How do you grip a surface that is oily in one place and charged right next door? This site, on a HigA family addiction module antitoxin from Comamonadaceae, mixes helices bearing hydrophobic and acidic side chains with loops that expose polar groups. An antibody that covers it displaces water, and each buried charge or hydrogen-bonding group then needs a new partner.

The target sequence is: MTALHTPPHPGEVLREYLPVDMSVTEVALRIGVSRQAFSKLLNGKAGVSAEMACRLASALQTRAEFWLSLQQAFDLWQVRQSGLPKVQRLAGLAKQ

The starting antibody Fv is: VH: QVQLVQSGAELKKPGASVKLSCKASGYTSRYYFVSWVKQATGQGLEWIGEIFPPIGLTYYNEKFKGRATLTADKSTSTAYMELRSLRSEDSAVYFCARNEFPDLSEIWGTGTTVTVSS VL: DIQMTQSPSSLSASVGDRVTITCKASDHIYDVLAWYQQKPGQAPRLLISGASDLQTGVPSRFSGSGTGKDYTLTISSLQPEDFATYYCQQGFSSPLTFGGGTKVEIK

Here is the predicted structure of the unmutated complex.
Amino acid sequence: MTALHTPPHPGEVLREYLPVDMSVTEVALRIGVSRQAFSKLLNGKAGVSAEMACRLASALQTRAEFWLSLQQAFDLWQVRQSGLPKVQRLAGLAKQ
Amino acid sequence: QVQLVQSGAELKKPGASVKLSCKASGYTSRYYFVSWVKQATGQGLEWIGEIFPPIGLTYYNEKFKGRATLTADKSTSTAYMELRSLRSEDSAVYFCARNEFPDLSEIWGTGTTVTVSS
Amino acid sequence: DIQMTQSPSSLSASVGDRVTITCKASDHIYDVLAWYQQKPGQAPRLLISGASDLQTGVPSRFSGSGTGKDYTLTISSLQPEDFATYYCQQGFSSPLTFGGGTKVEIK
């Protein structure tokens, strides 16, 4: 069975990476970001920037692109859930 | 303790396709990724690509793009690598490797030998 | 693509010797660097991740160092079971790439 449905926010995946005995404050310190910025990411209130992706790659030994790909999947999914209003083409219409 | 069981050896002719499997037992984490690595006889290691099965996210080495397809079946904890349009230089051992979160532990399969000969 | 230049390609050493293997990345990899050991007929075994973090069950005679683009694997006192080929791998950017390998032969 596949359980593919909602792409997780990167913060949800990141929570699975956190050492069980390390506080959010200590993790943020090791990664070199403020506790507030890191907490926002974990709680899905901020996205992964390119700089954060590189910091996570080093801290967790993953590809930097992995985190950005998660963010992209989540962001596109969010737009599909909320809908997109009609968008006019940028190409001009040919005159008869 | 995750163990990876890879499918058995394959003997193929040029132009055929092969689909290799990599089944995890002792699955412990919701989030993981599976990588595939090629090693021709007496040669080094070459990364083919990886898949993040929870959402089917894939990434490929450009060298294999267009011929390799990575898929996964979460219900059976099995990852697959299909290689199309086989050539003699595709003769190799193909390993799968799985990274578990949060320990980032890495488990390797024992490899599947693919032989391509006319 | 980030290329990993590993040296030497082979070496012979005696039991008890200190062995050093180097890898140079063509661009910064931010310590997303692993060292693998592979014996004939076996899958690679992860020895070190994060450039310097020894994996569980790996003997303490193995160590890793370096940062930026230049990384080193050291075996402080070579043992008979260390006969193998060693590979570095950068894991920072796709495609992931391995060094060319170093075959360590025990005299």

All structures and binding effects described here are computational predictions, not measurements. Residues are numbered sequentially along each chain, without an antibody numbering scheme. Each mutant is built on, and compared with, the best design so far, called the baseline.

At the start, the heavy chain covers target Val13, Tyr17, Phe66 and Leu70, while the light chain follows the target from Cys54 to Glu65. Both chains touch target Arg63.

## Mutant 1: Around target Gln61

Light-chain p.Leu33Phe and p.Gly50Ala leave predicted binding about the same, so the baseline stays. Both positions hydrogen-bond to target Gln61 through their backbones, before and after. Such bonds need no particular side chain, which may explain the tolerance. The new alanine also rests against that glutamine, with no evident net benefit.

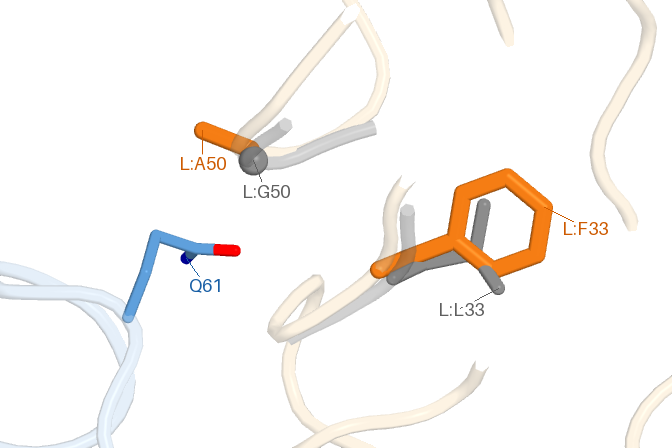
Light-chain p.Gly50Ala and p.Leu33Phe beside target Gln61, with old side chains in gray, new ones in orange and target residues in blue. Only one of the repeated predictions is pictured each time, with dashes for its possible hydrogen bonds; some don't hold up in repeat predictions, and the text doesn't count them.

## Mutant 2: A pair of amides

Heavy-chain p.Phe101Asn with light-chain p.Gly50Asn ranks worse and is dropped. Light-chain Asn50 keeps its backbone bond to target Gln61 and adds hydrogen bonds to that residue and to the backbone of target Ala59. In CDR-H3, heavy-chain Asn101 still lies against target Glu16 and Tyr17, but offers much less nonpolar surface than a phenyl ring. The new bonds may not repay the loss of the ring and the cost of taking amides out of water.

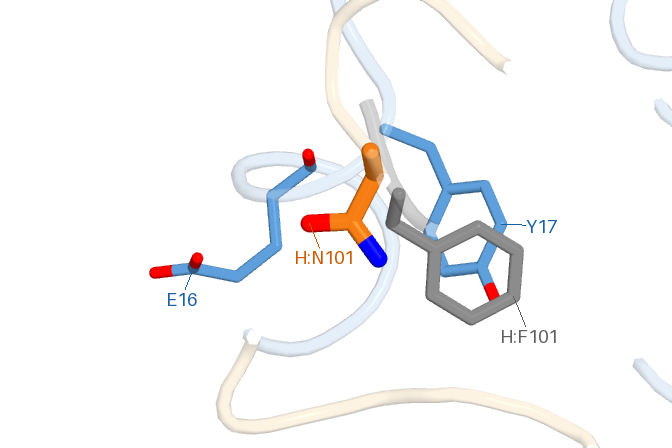
Heavy-chain p.Phe101Asn next to target Glu16 and Tyr17.

## Mutant 3: The first loop of each chain

Combining heavy-chain p.Tyr31Asn with light-chain p.Val32Asn is computed to be unfavorable, and neither is kept. The tyrosine spans target Pro8, Glu12, Val13 and Glu16 and hydrogen-bonds to Glu12, whereas its replacement only bonds to Glu16. Light-chain Asn32 trades the valine's packing against target Ala57 for bonds to the target backbone at Ala57 and Thr62.

Nearby, heavy-chain Arg30 loses its salt bridge to target Glu12, and light-chain Leu33 its backbone bond to target Gln61. Again, small amides seem a poor exchange for nonpolar contact.

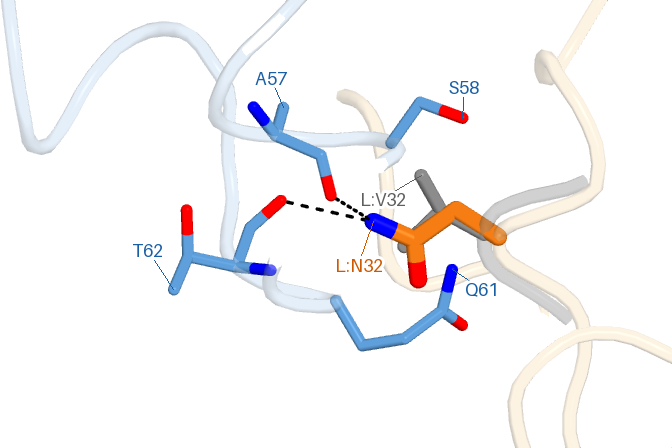
Light-chain p.Val32Asn among target Ala57, Ser58, Gln61 and Thr62.

## Mutant 4: Leucine and glutamine

With heavy-chain p.Phe33Leu and light-chain p.Ser93Gln, the antibody is predicted to bind better, and this becomes the baseline. Heavy-chain Phe33 only grazes target Tyr17, while the leucine settles against target Phe66, a natural partner for a branched hydrocarbon. Light-chain Gln93 gives up the serine's hydrogen bond to target Glu65. The hydrophobic contact is the more obvious gain, but the substitutions arrive together and neither can claim the credit.

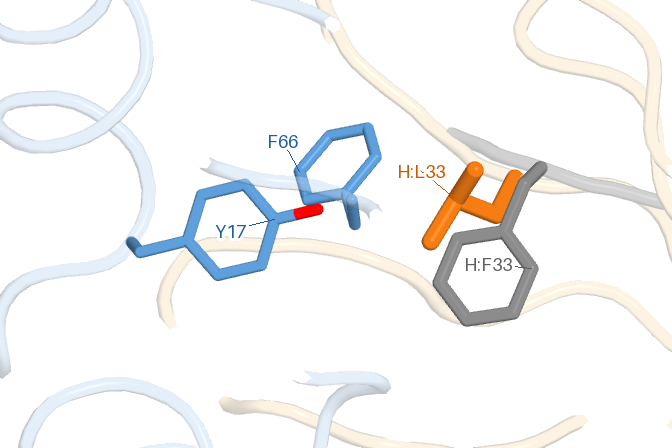
Heavy-chain p.Phe33Leu with target Tyr17 and Phe66.

## Mutant 5: Two reversions and an arginine

Heavy-chain p.Leu33Phe and p.Leu104Arg, together with light-chain p.Gln93Ser, rank about level with the baseline, which stands. The restored phenylalanine now reaches target Phe66 too, so that contact is not unique to leucine. Heavy-chain Arg104 and light-chain Ser93 only skim the target, like the residues they replace.

Elsewhere, heavy-chain Tyr59 and Lys74 gain hydrogen bonds to target Ser69 and His5, respectively, while heavy-chain Phe52 loses contact with target Val13. These shifts may cancel out.

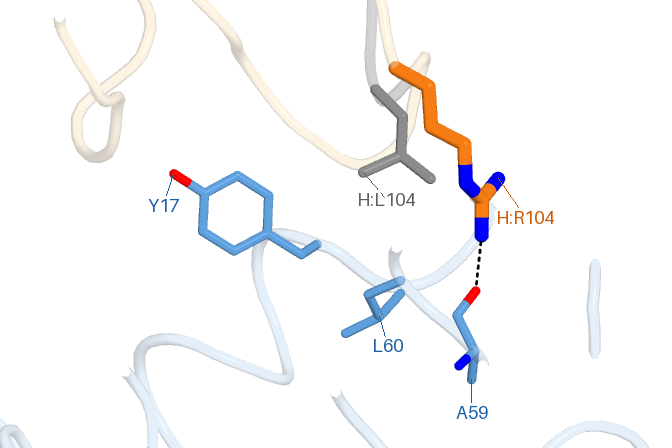
Heavy-chain p.Leu104Arg near target Tyr17, Ala59 and Leu60.

## Mutant 6: Opposite charges

Heavy-chain p.Asn99Lys and light-chain p.Leu96Asp are predicted to stabilize the complex, and both enter the baseline. Heavy-chain Asn99 has no lasting target contact, but the longer lysine can donate a hydrogen bond to the backbone of target Gln61. Light-chain Leu96 simply leans on target Arg63, whereas aspartate forms a salt bridge with it.

The heavy chain also gains contacts elsewhere: the Tyr31 backbone bonds to target Tyr17, Leu57 meets target Phe66, and Tyr59 bonds to the backbone of target Glu65. The benefit could come from either new charge or from this wider settling.

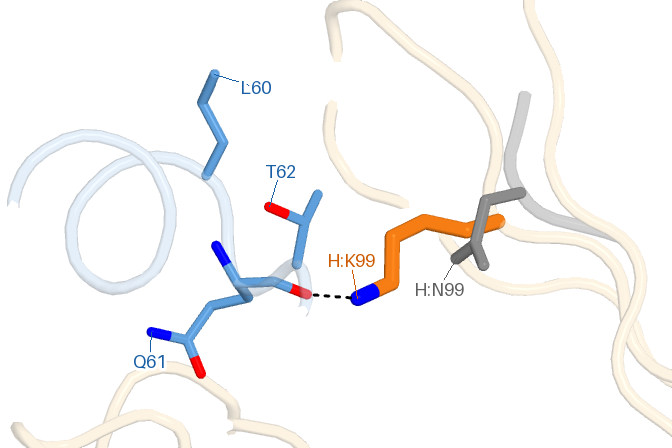
Heavy-chain p.Asn99Lys alongside target Leu60, Gln61 and Thr62.

## Mutant 7: Added hydroxyls

Heavy-chain p.Pro53Thr plus light-chain p.Phe92Tyr is expected to be a weaker binder and is set aside. The tyrosine keeps the phenylalanine's contacts with target Ala57 and Ala64, including the backbone bond, but no longer touches target Cys54. A hydroxyl may suit this nonpolar patch poorly.

Heavy-chain position 53 has no steady target contact in either form. Removing its proline could still loosen CDR-H2, and heavy-chain Tyr59 does lose its bonds to the backbone of target Glu65 and Phe66.

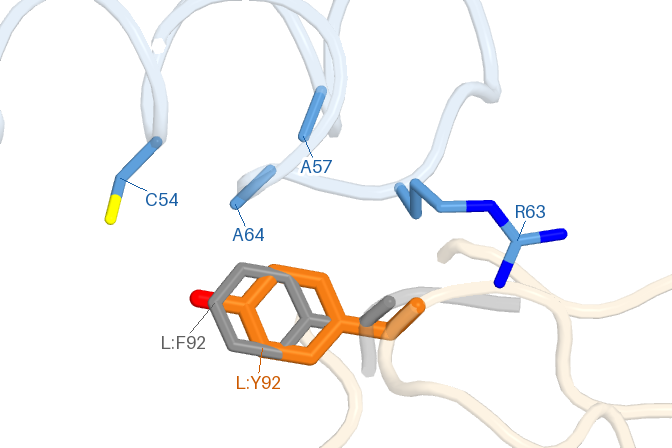
Light-chain p.Phe92Tyr with target Cys54, Ala57, Arg63 and Ala64.

## Mutant 8: Larger residues in CDR-L3

The mutant carrying light-chain p.Gly91Ser and p.Asp96Tyr ranks far worse, leaving the baseline in place. Both positions lose a polar link to target Arg63: the glycine's backbone hydrogen bond disappears, and the aspartate's salt bridge gives way to tyrosine packing.

On the heavy chain, Trp47 parts from target Arg63, while Leu57 and Tyr59 lose contacts with target Phe66. A plausible reading is that the bulky ring crowds the arginine's surroundings, though its effect is not isolated from the serine's.

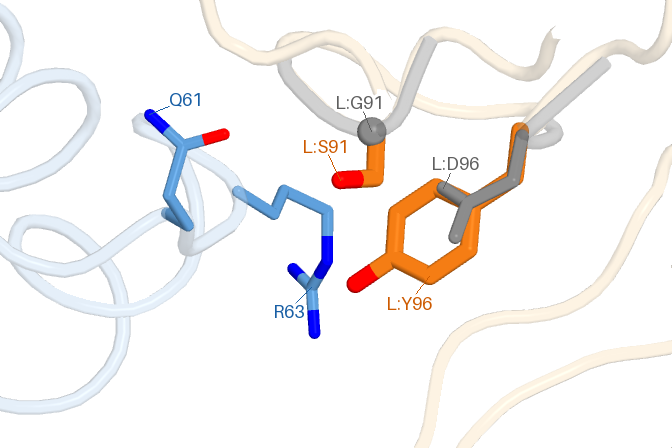
Light-chain p.Gly91Ser and p.Asp96Tyr beside target Gln61 and Arg63.

## Mutant 9: Exchanging leucines and charges

Predicted binding hardly changes with heavy-chain p.Leu104Arg and light-chain p.Asp96Leu, and neither is adopted. The arginine only brushes target Ala59 and Leu60, where the leucine had a firmer contact with Leu60. Light-chain Leu96 replaces the salt bridge to target Arg63 with packing. Heavy-chain Tyr31, Trp47 and Leu57 lose contacts, while heavy-chain Tyr59 gains packing against target Ser69.

The contacts do not explain the even result. It does suggest that the aspartate's salt bridge is dispensable in this setting.

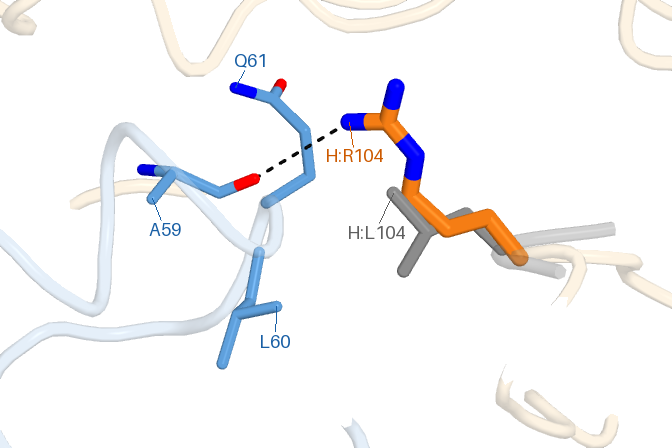
Heavy-chain p.Leu104Arg by target Ala59, Leu60 and Gln61.

## Mutant 10: Two light-chain tyrosines

Light-chain p.Val32Tyr and p.Ser94Tyr are computed to be strongly unfavorable, so both are discarded. Light-chain Ser94 hydrogen-bonds to target Arg63 and Glu65, but the tyrosine merely lies against Arg63. Its hydroxyl probably sits too far out to do the serine's job.

Light-chain Tyr32 leaves target Gln61 and bonds to target Ser58 instead. Other contacts appear, including heavy-chain Pro102 against target Val20, but heavy-chain Tyr31, Trp47 and Leu57 all lose some. The large rings may be shifting the whole fit.

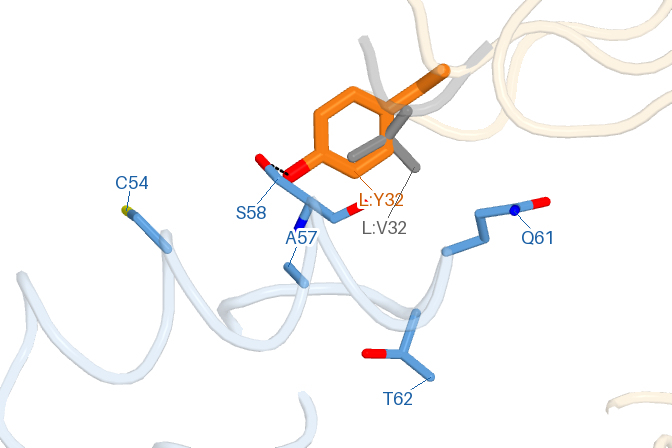
Light-chain p.Val32Tyr amid target Cys54, Ala57, Ser58, Gln61 and Thr62.

## Mutant 11: Neutral residues on the heavy chain

Together, heavy-chain p.Glu50Met and p.Lys99Tyr are predicted to destabilize the complex, and the baseline holds. Methionine can lie along target Arg63 but cannot balance its charge as the glutamate does. The tyrosine moves the lysine's hydrogen bond from the backbone of target Gln61 to that of Leu60, and covers target Gln61 and Thr62. Heavy-chain Tyr59 also loses its bond to the backbone of target Phe66. The missing salt bridge is a likely contributor, although either substitution could matter.

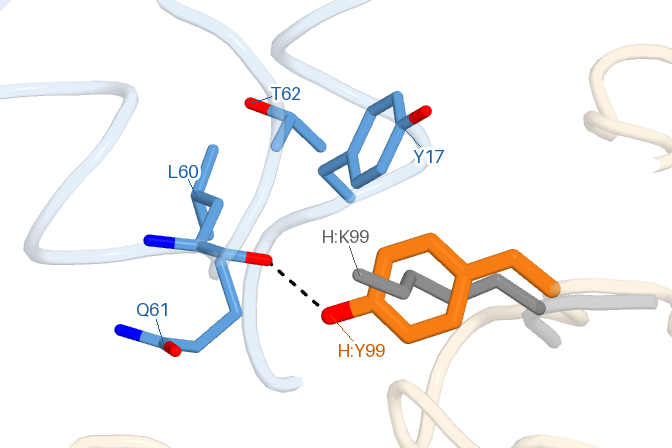
Heavy-chain p.Lys99Tyr with target Tyr17, Leu60, Gln61 and Thr62.

## Mutant 12: Shorter polar side chains

An antibody with heavy-chain p.Tyr59Asn and p.Lys99His is predicted to bind worse and is not carried forward. Heavy-chain Tyr59 rests on target Arg63 and Glu65 while hydrogen-bonding to target Ser69 and the backbone of Glu65 and Phe66. Asparagine hardly reaches this surface. Histidine likewise fails to keep the lysine's bond to target Gln61.

Further losses include the backbone bond between light-chain Gly91 and target Arg63. Polarity without enough reach appears to be of little use here.

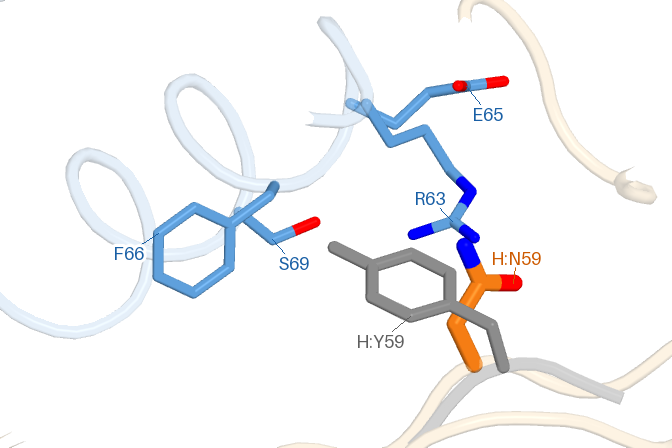
Heavy-chain p.Tyr59Asn facing target Arg63, Glu65, Phe66 and Ser69.

## Mutant 13: Methionines in CDR-H2

Pairing heavy-chain p.Glu50Met with heavy-chain p.Tyr59Met gives a design that ranks worse, so the baseline is unchanged. Both methionines touch target Arg63, and heavy-chain Met59 also meets target Glu65 and Phe66. However, the glutamate's salt bridge and the tyrosine's hydrogen bonds are gone. Covering this polar stretch without satisfying it seems costly. Both mutants lacking heavy-chain Glu50 fall behind, though each carries a second substitution.

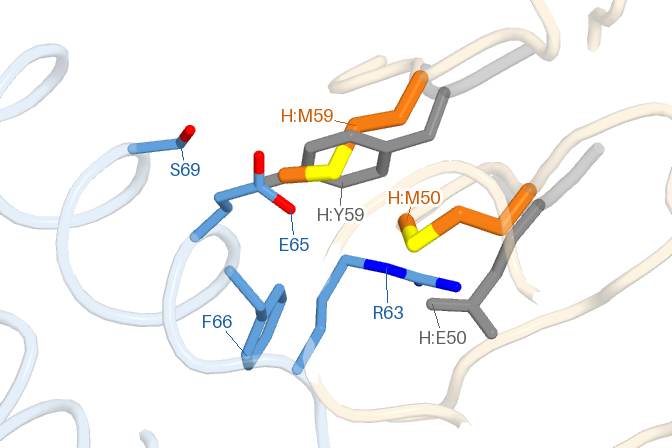
Heavy-chain p.Tyr59Met and p.Glu50Met near target Arg63, Glu65, Phe66 and Ser69.

## Mutant 14: Changes across three loops

Heavy-chain p.Tyr32Pro and p.Glu100Asp with light-chain p.Gly91Ser are expected to make a stronger binder, and all three join the baseline. Neither heavy-chain position makes steady contact with the target, before or after. The serine loses the glycine's backbone bond to target Arg63 and only skirts that loop.

The contacts offer no explanation for the gain. Proline and the shorter acid might favor useful loop shapes, but that is conjecture. Since light-chain Ser91 is tolerated here, suspicion for mutant 8 falls more heavily on light-chain Tyr96.

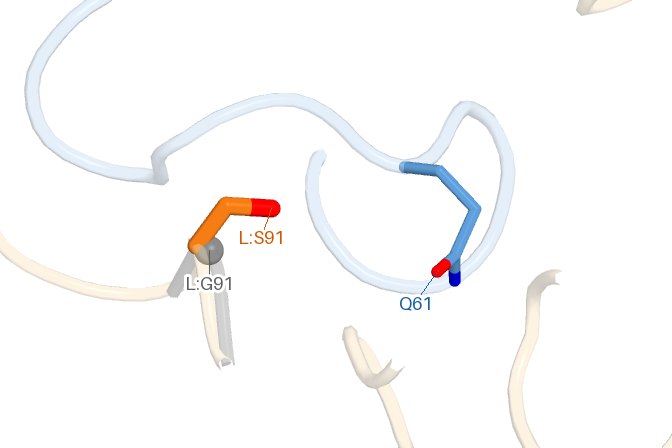
Light-chain p.Gly91Ser next to target Gln61.

## Mutant 15: Three nonpolar side chains

Heavy-chain p.Leu104Met combined with light-chain p.Ser94Val and p.Asp96Leu is computed to be unfavorable and is not kept. The methionine makes fuller contact with target Leu60 and Gln61. The valine retains a backbone bond to target Glu65 but lacks the serine's hydroxyl for bonding to target Arg63 and Glu65, and the leucine removes a salt bridge to Arg63. Heavy-chain Trp47, Leu57 and Tyr59 lose contacts too.

Because light-chain Leu96 is tolerated in mutant 9, the likelier cause is the missing hydroxyl, alone or together with the missing charge.

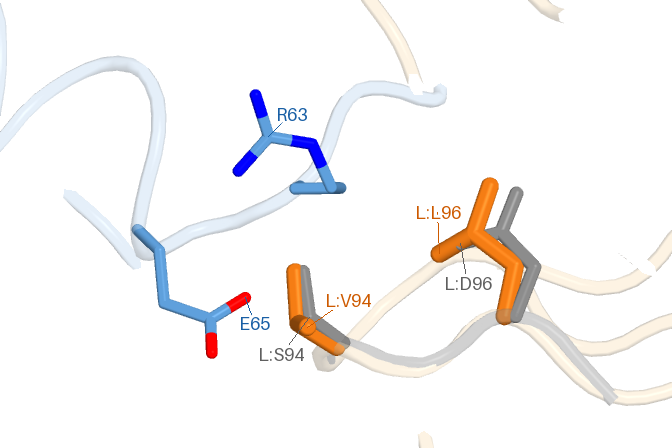
Light-chain p.Ser94Val and p.Asp96Leu beside target Arg63 and Glu65.

## What this target wants

The best design is mutant 14, which ranks far better than the start and has a confidently predicted interface. It carries heavy-chain p.Tyr32Pro, p.Phe33Leu, p.Asn99Lys and p.Glu100Asp, plus light-chain p.Gly91Ser, p.Ser93Gln and p.Leu96Asp.

Its sequence is: VH: QVQLVQSGAELKKPGASVKLSCKASGYTSRYPLVSWVKQATGQGLEWIGEIFPPIGLTYYNEKFKGRATLTADKSTSTAYMELRSLRSEDSAVYFCARKDFPDLSEIWGTGTTVTVSS VL: DIQMTQSPSSLSASVGDRVTITCKASDHIYDVLAWYQQKPGQAPRLLISGASDLQTGVPSRFSGSGTGKDYTLTISSLQPEDFATYYCQQSFQSPDTFGGGTKVEIK

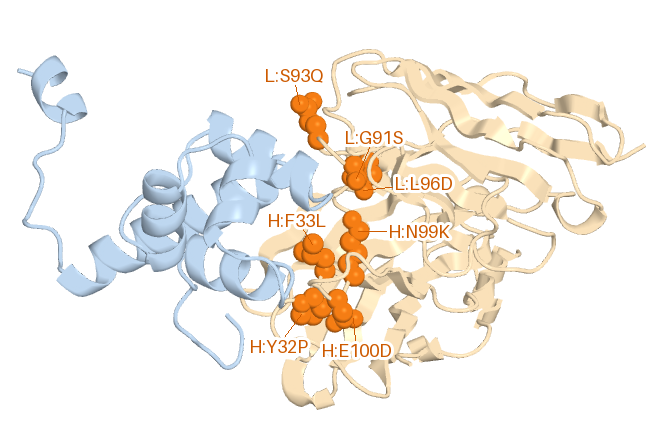
The whole final complex, with the target in pale blue, the antibody in pale orange and side chains that differ from the start as orange spheres.

No substitution is tested alone, so preferences at single positions are inferences. Around target Arg63, the predictions favor well-placed polar partners: an acid at heavy-chain 50, a small hydroxyl at light-chain 94, and a tyrosine at heavy-chain 59 that reaches the adjoining helix. Light-chain 96 suits aspartate and can tolerate leucine. At heavy-chain 99, lysine has the length to bond to the backbone of target Gln61.

On either side, the predictions favor aromatic and aliphatic packing. Heavy-chain Tyr31 and Phe101 cover the area around target Tyr17, and heavy-chain Leu33, Phe52 and Leu57 gather around target Phe66. Light-chain Val32 and Phe92 cover the patch around target Ala57.

The changes to avoid, by these predictions, are swapping that packing for small amides, crowding light-chain 94 or 96 with large rings, and replacing several polar partners of target Arg63 with nonpolar side chains at once.